Researcher: The site on this target, plasmid stabilization system protein ParE from Cyclobacteriaceae, is mostly helical, with oily and aromatic side chains set among charged ones. How does a nanobody cover the greasy parts while satisfying the charges beside them?

The target sequence is: MDERVIWTDEAEDQFFNVLDYWKNRTQSYSYPIKIKEELDQRILFILENPLIGKESEIPGVRSLNFLKYFKIIYGIYKGQLVILNFWDMRQDPEGNPFS

The starting nanobody is: QVQLQESGGGLVQAGGSLRLSCAASGRTSSAYVMGWFRQAPGKEREFVAAINVSSGSTKYVDSVKGRFTISRDNSKNTVYLEMNSLKPEDTAVYYCGASIFPYRRAGDPDYYVYWGQGTQVTVSS

This is the structural model for those sequences.
Amino acid sequence: MDERVIWTDEAEDQFFNVLDYWKNRTQSYSYPIKIKEELDQRILFILENPLIGKESEIPGVRSLNFLKYFKIIYGIYKGQLVILNFWDMRQDPEGNPFS
Amino acid sequence: QVQLQESGGGLVQAGGSLRLSCAASGRTSSAYVMGWFRQAPGKEREFVAAINVSSGSTKYVDSVKGRFTISRDNSKNTVYLEMNSLKPEDTAVYYCGASIFPYRRAGDPDYYVYWGQGTQVTVSS
Repeated sequence: MDERVIWTDEAEDQFFNVLDYWKNRTQSYSYPIKIKEELDQRILFILENPLIGKESEIPGVRSLNFLKYFKIIYGIYKGQLVILNFWDMRQDPEGNPFS
Repeated sequence: QVQLQESGGGLVQAGGSLRLSCAASGRTSSAYVMGWFRQAPGKEREFVAAINVSSGSTKYVDSVKGRFTISRDNSKNTVYLEMNSLKPEDTAVYYCGASIFPYRRAGDPDYYVYWGQGTQVTVSS
């Protein structure tokens, strides 16, 4: 994990729940590993290209989708990437405050 | 993928100290948590300590609190377990594990995807 990346408690819980759901549903680490590896690549891409994500209605808050169904909600503050939320759009969309 | 290699085990008298190392290679950035587990003969692998590789937050099993310290050196992709005031009950094979899951289940070996081969620690009385 890059030291310039900070996860809020809510985002960390959301990420755990998504990985855990797919681990249990598929009875395998393969898809959870794929999600994690693709997330890491997107995070590196955001760190190098801070304006790549879609602007939200909240100033300074952006989103980026990956693997069709996963959404990262984030902001960049004093050179640090703060992950605010992580969401699997195939699941309960009312749990996502930025949809 | 992540490859893990433990080192630093050995024979030590009760009250002594050892420092274990776990060198990580491969896609080390994919690890969220690094942990130490141990397994004595005839027992299940049990949690010892874990560290969140980003935040540096740590967790320990109660029986080692105040005696063992987990730490990391990200520049070398290495996690350490400093073991002080060792007791015969600490005798086990010590395993390093890596998890892609956030820290919440750091004590559960079922959430560790990658494992080292282990290093033997033997504490004589």

Modeller: Mainly through its third binding loop, CDR3, which lies across the target's helices, with CDR1 and CDR2 alongside. Residues are numbered sequentially along each chain, without an antibody numbering scheme. All structures and binding changes here are computed, not measured. Each mutant is made from the working design, the best so far, and compared with it.

Researcher: What does I100Q do in CDR3?

Modeller: It is predicted to be strongly deleterious. The binder's Ile100 rests against the target's Pro32, Ile33 and Lys36, whereas the glutamine mutant cannot be placed reliably. A polar amide probably suits this largely hydrocarbon surface poorly.

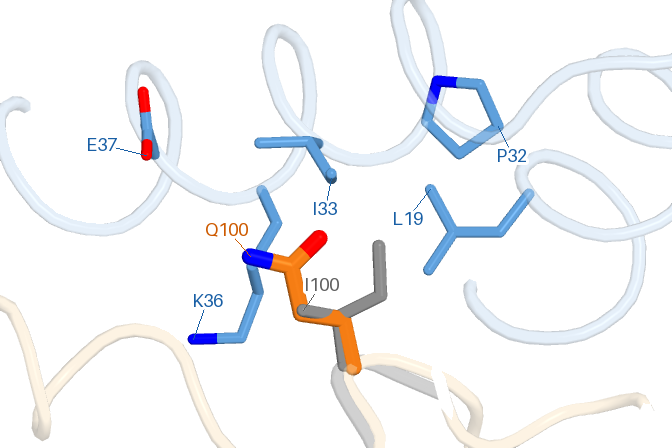
I100Q laid onto the earlier design's pose near the target's Pro32, Ile33 and Lys36, with the old side chain gray, the new one orange and target residues blue. In every panel, a dashed line is a polar contact in that particular model; the text counts only contacts that most of the models share.

Researcher: And Y111L, in the same loop?

Modeller: Predicted binding is much weaker. The binder's Tyr111 lies against the target's Phe16 and Asp20 and hydrogen-bonds to that aspartate. Leucine gives no dependable binding arrangement. It lacks both ring and hydroxyl, so either loss could be responsible.

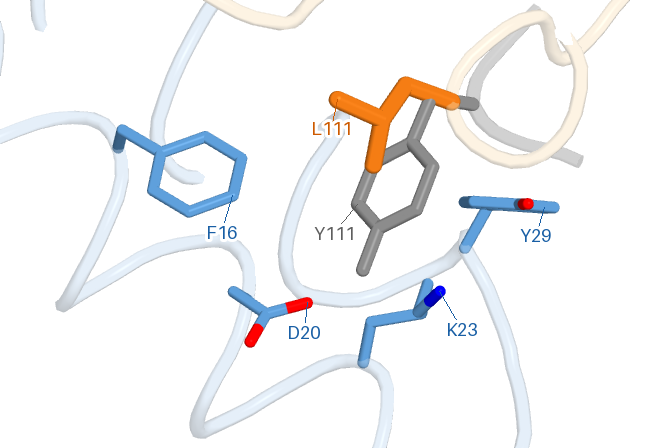
Y111L with the target's Phe16, Asp20, Lys23 and Tyr29.

Researcher: How does P102L fare?

Modeller: The modelled interface deteriorates sharply. The binder's Pro102 nestles against the target's Glu12, Phe15 and Phe16, and with leucine the docking becomes uncertain. Proline's compact ring may both fit between these residues and hold CDR3 in shape.

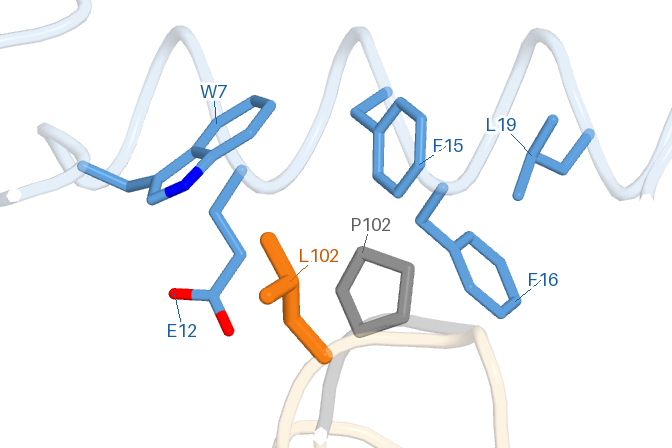
P102L with the target's Trp7, Glu12, Phe15 and Phe16.

Researcher: What about Y112R, also in CDR3?

Modeller: Predicted affinity falls steeply, and no trustworthy complex emerges. The binder's Tyr112 only grazes the target's Tyr29, so its contacts with the target don't explain the loss. It may support the loop's own structure.

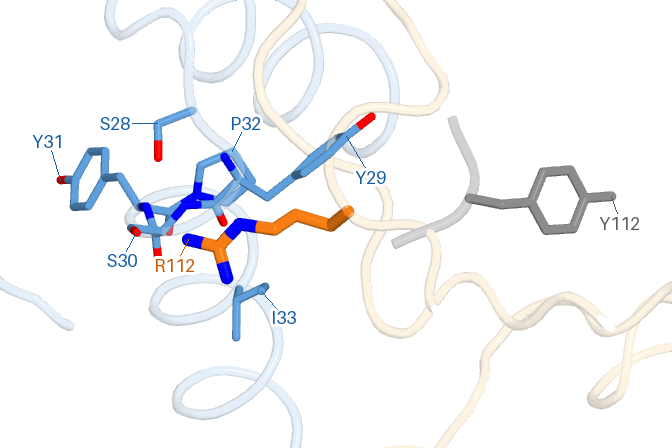
Y112R laid onto the earlier design's pose near the target's Tyr29, Pro32 and Ile33.

Researcher: Suppose R27F in CDR1 comes together with V113F in CDR3?

Modeller: That mutant is predicted to bind far more weakly, with no settled position on the target. The binder's Arg27 forms a salt bridge with the target's Glu37, which phenylalanine cannot make. The binder's Val113 sits against the target's Tyr29 and Ile33, where a ring might be too bulky. Either substitution, or both, could be to blame.

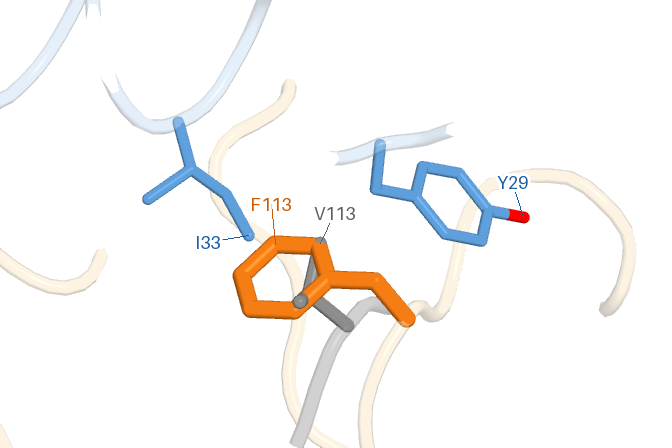
V113F with the target's Tyr29 and Ile33.

Researcher: What happens with F101E in CDR3?

Modeller: Predicted binding is far weaker. The binder's Phe101 is surrounded by the target's Phe16, Leu19, Asp20, Lys23 and Tyr29, while the glutamate mutant has no reliable placement. Trading a broad nonpolar ring for a negative charge near the target's Asp20 is likely costly, even with a lysine nearby.

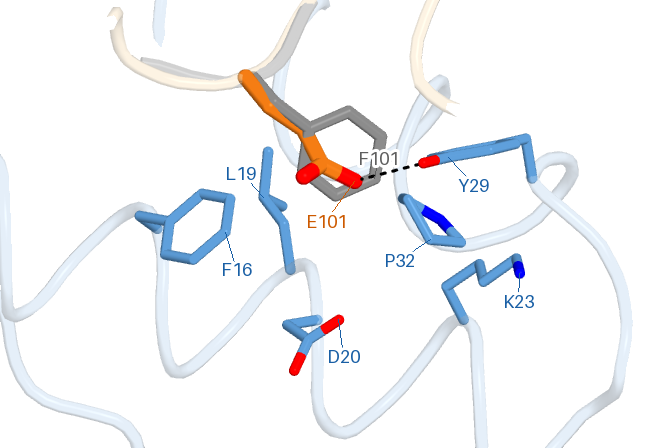
F101E with the target's Phe16, Leu19, Asp20, Lys23 and Tyr29.

Researcher: And I100P?

Modeller: This is predicted to be highly deleterious. The isoleucine's fit against the target's Pro32, Ile33 and Lys36 gives way to an uncertain complex. Proline is nonpolar, but it is shorter and constrains the backbone. Together with glutamine, it suggests that the position needs both a hydrophobic side chain and a suitable shape.

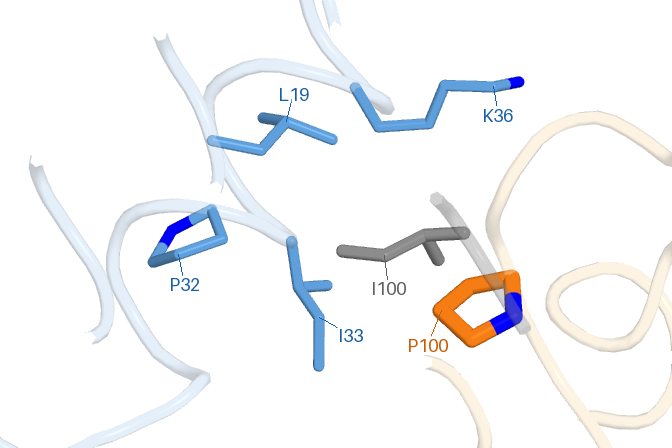
I100P with the target's Leu19, Pro32, Ile33 and Lys36.

Researcher: What does R105G do in CDR3?

Modeller: The modelled interface improves, and the working design takes on R105G. The binder's Arg105 leans on the target's Phe16, which glycine hardly reaches, but the binder's Tyr111 gains contact with the target's Lys23. Removing the side chain, or freeing the backbone, may let the loop settle more closely.

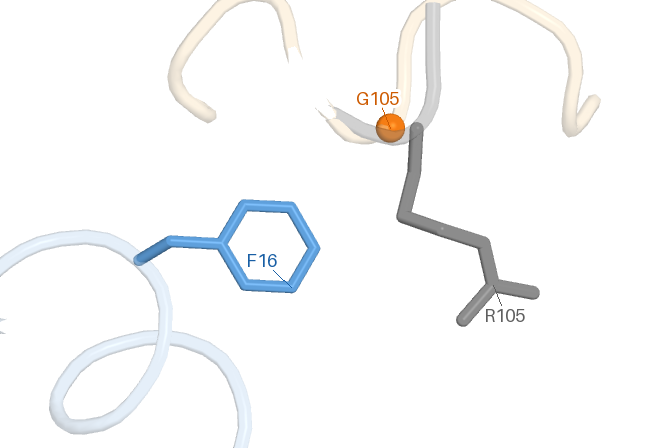
R105G with the target's Phe16.

Researcher: How about V53F in CDR2?

Modeller: It is predicted to be neutral, so valine stays. Both valine and phenylalanine merely brush the target's Met1, and the larger ring finds no new partner.

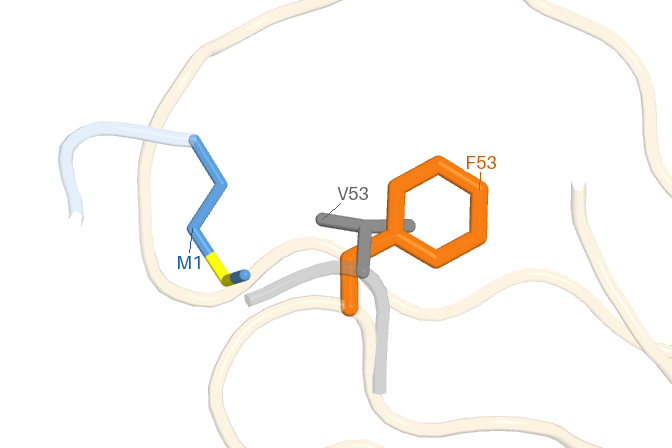
V53F with the target's Met1.

Researcher: And V53I?

Modeller: Predicted affinity is about the same, and valine again stays. Isoleucine makes the same glancing contact with the target's Met1. This position seems too peripheral for extra hydrophobic bulk to count.

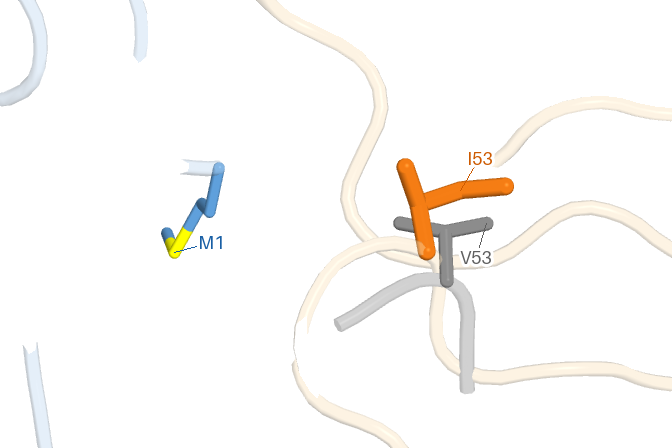
V53I with the target's Met1.

Researcher: What comes of Y111F?

Modeller: The mutant is predicted to bind much more weakly. Phenylalanine still lies against the target's Phe16 and Asp20, but the hydrogen bond to Asp20 and the contact with Lys23 are gone. Since only the hydroxyl is removed, it appears to be crucial, which also fits the leucine result. Covering a carboxylate without offering it a hydrogen bond is generally unfavorable.

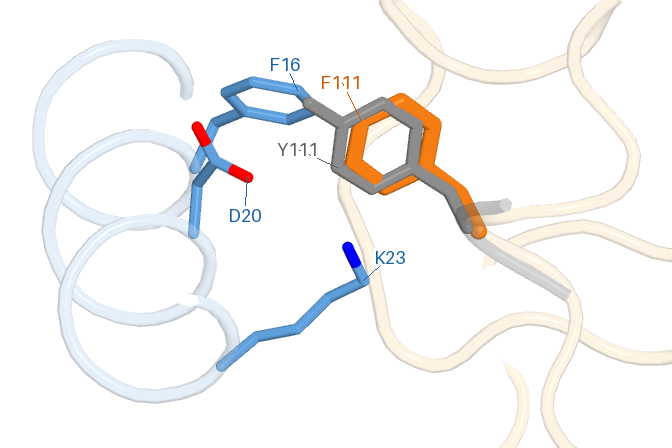
Y111F with the target's Phe16, Asp20 and Lys23.

Researcher: What about R27K together with G105Y?

Modeller: Predicted affinity drops a long way, and the docking is unreliable. The binder's Arg27 lies against the target's Glu37 and forms a salt bridge with it. Lysine keeps the charge but changes the reach and geometry. Meanwhile, tyrosine puts a large ring where the binder's Gly105 skims the target's Phe16. This mutant alone cannot separate the two effects.

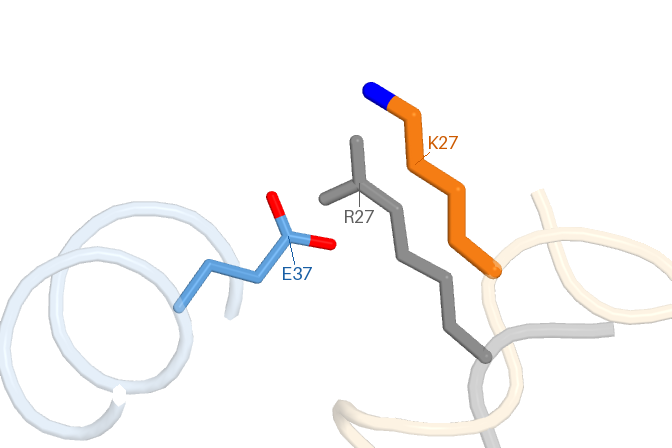
R27K with the target's Glu37.

Researcher: And G105Y by itself?

Modeller: It too is predicted to be strongly deleterious, with no credible complex. That is enough to account for the double mutant's result, so the effect of lysine remains unknown. Near the target's Phe16, glycine does best, flexible arginine less well and tyrosine worst, which suggests that the loop has little room for rigid bulk.

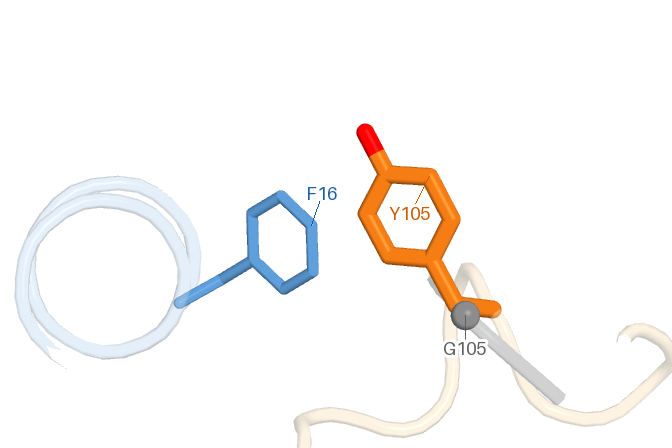
G105Y with the target's Phe16.

Researcher: What does Y32W do in CDR1?

Modeller: Predicted binding is much stronger, and Y32W joins R105G in the working design. The binder's Tyr32 contacts the target's Met1, Glu12 and Phe15, with a hydrogen bond to Glu12. Tryptophan gives up that bond and, in this model, the Met1 contact, but stays against Glu12 and Phe15 and reaches the target's Trp7 and Lys36. The broader ring system probably covers enough extra surface to outweigh the lost bond.

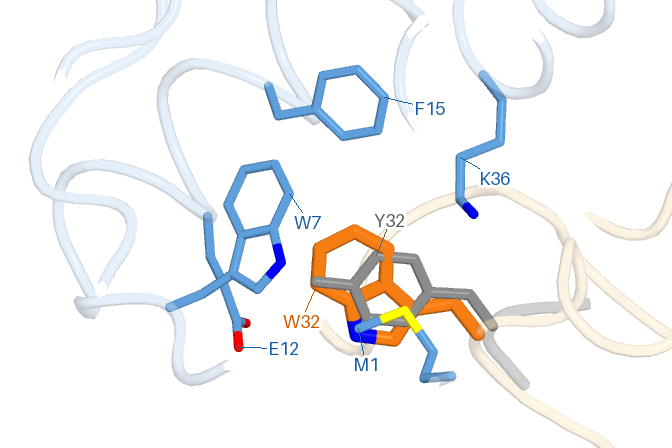
Y32W with the target's Met1, Trp7, Glu12, Phe15 and Lys36.

Researcher: How does V113I compare?

Modeller: The modelled interface is essentially unchanged, so valine remains. Isoleucine meets the same target residues, Tyr29 and Ile33, and its extra carbon brings no evident gain.

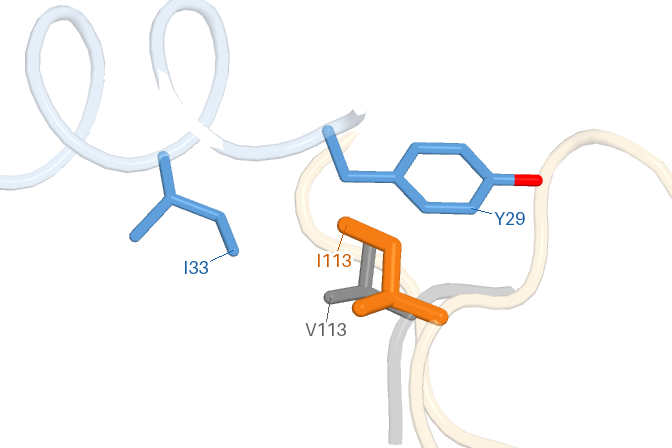
V113I with the target's Tyr29 and Ile33.

Researcher: What about A31L in CDR1 with Y103S in CDR3?

Modeller: The pair is predicted to be beneficial, and both enter the working design. Before and after, binder position 31 only grazes the target's Met1, and position 103 the target's Glu12. Elsewhere, the binder's Ser54 gains a hydrogen bond to the backbone of the target's Met1, while the binder's Ile100 and Phe101 lose contact with the target's Leu19 and Asp20, respectively. A small shift in seating is plausible, but the contacts don't clearly explain the gain, and neither substitution can be credited alone.

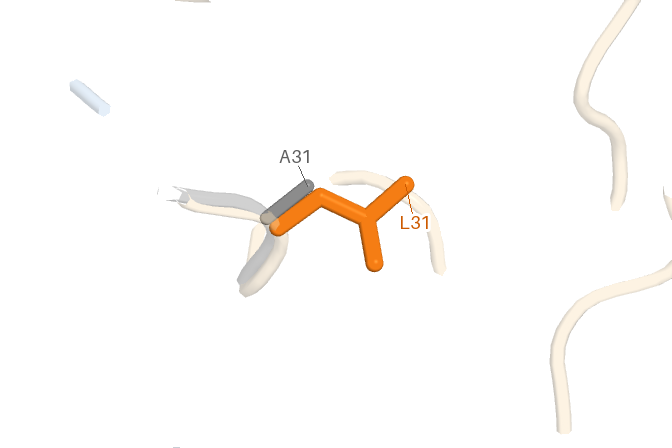
A31L, with no target residue close enough to be drawn.

Researcher: And V113E?

Modeller: Predicted binding holds roughly level, and the substitution is not kept. Like valine, glutamate lies against the target's Tyr29 and Ile33. The binder's Tyr112 gains a backbone hydrogen bond to the target's Tyr29, while the binder's Pro102 loses contact with the target's Glu12. Position 113 may be exposed enough for glutamate's carbons to make contact while its charge stays in water.

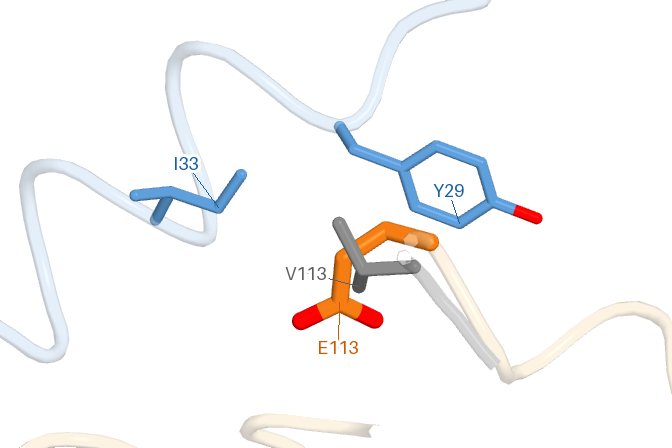
V113E with the target's Tyr29 and Ile33.

Researcher: What happens with D110I in CDR3?

Modeller: It is predicted to be neutral, so aspartate stays. Isoleucine loses the salt bridge to the target's Lys23 but keeps the backbone hydrogen bond to the target's Tyr29, and the binder's Phe101 regains contact with the target's Asp20. The salt bridge may be worth little, or the regained contact may offset its loss.

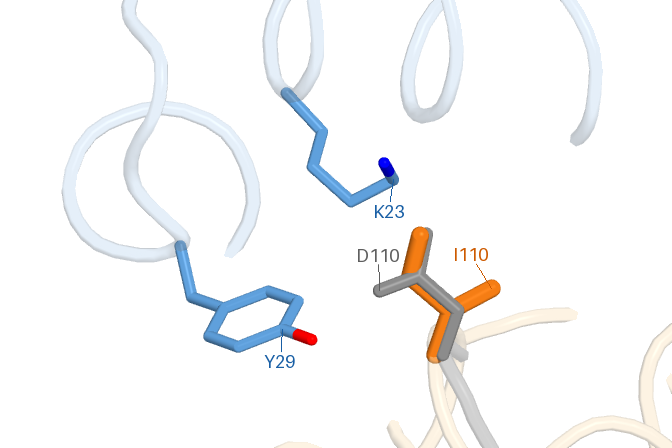
D110I with the target's Lys23 and Tyr29.

Researcher: Which design is best overall?

Modeller: The one carrying A31L, Y32W, Y103S and R105G. It is predicted to bind far more tightly than the starting nanobody, and its interface is modelled with confidence.

Its sequence is: QVQLQESGGGLVQAGGSLRLSCAASGRTSSLWVMGWFRQAPGKEREFVAAINVSSGSTKYVDSVKGRFTISRDNSKNTVYLEMNSLKPEDTAVYYCGASIFPSRGAGDPDYYVYWGQGTQVTVSS

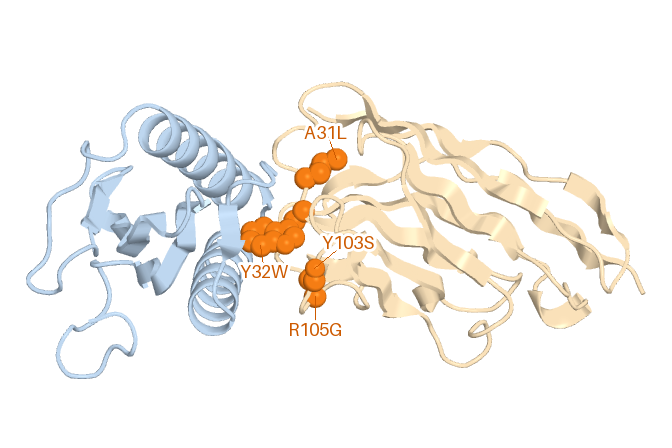
The whole final complex, with the target pale blue, the binder pale orange and the side chains that differ from the start as orange spheres.

Researcher: So what does this target want from a binder?

Modeller: The predictions favor a closely fitted nonpolar core in CDR3. That means the binder's Ile100 against the target's Pro32, Ile33 and Lys36, its Phe101 among the target's Phe16, Leu19 and Tyr29, and its Pro102 against the target's Phe15 and Phe16. They also favor tyrosine at binder position 111, with a hydroxyl for the target's Asp20, and tryptophan at 32, spanning the target's Trp7, Phe15 and Lys36. Glycine is preferred at 105, and the binder's Leu31 and Ser103 are supported only as a pair.

Around that core, the final model has salt bridges from the binder's Arg27 and Arg104 to the target's Glu37 and Asp13, respectively, though no mutant isolates their worth. Binder positions 53, 110 and 113 tolerate some variety with no predicted gain. The predictions argue against polar side chains at 100 and 101, proline at 100, leucine at 102, a bulky ring at 105 and losing the hydroxyl at 111. They also favor keeping the binder's Tyr112 over arginine, even though it scarcely meets the target.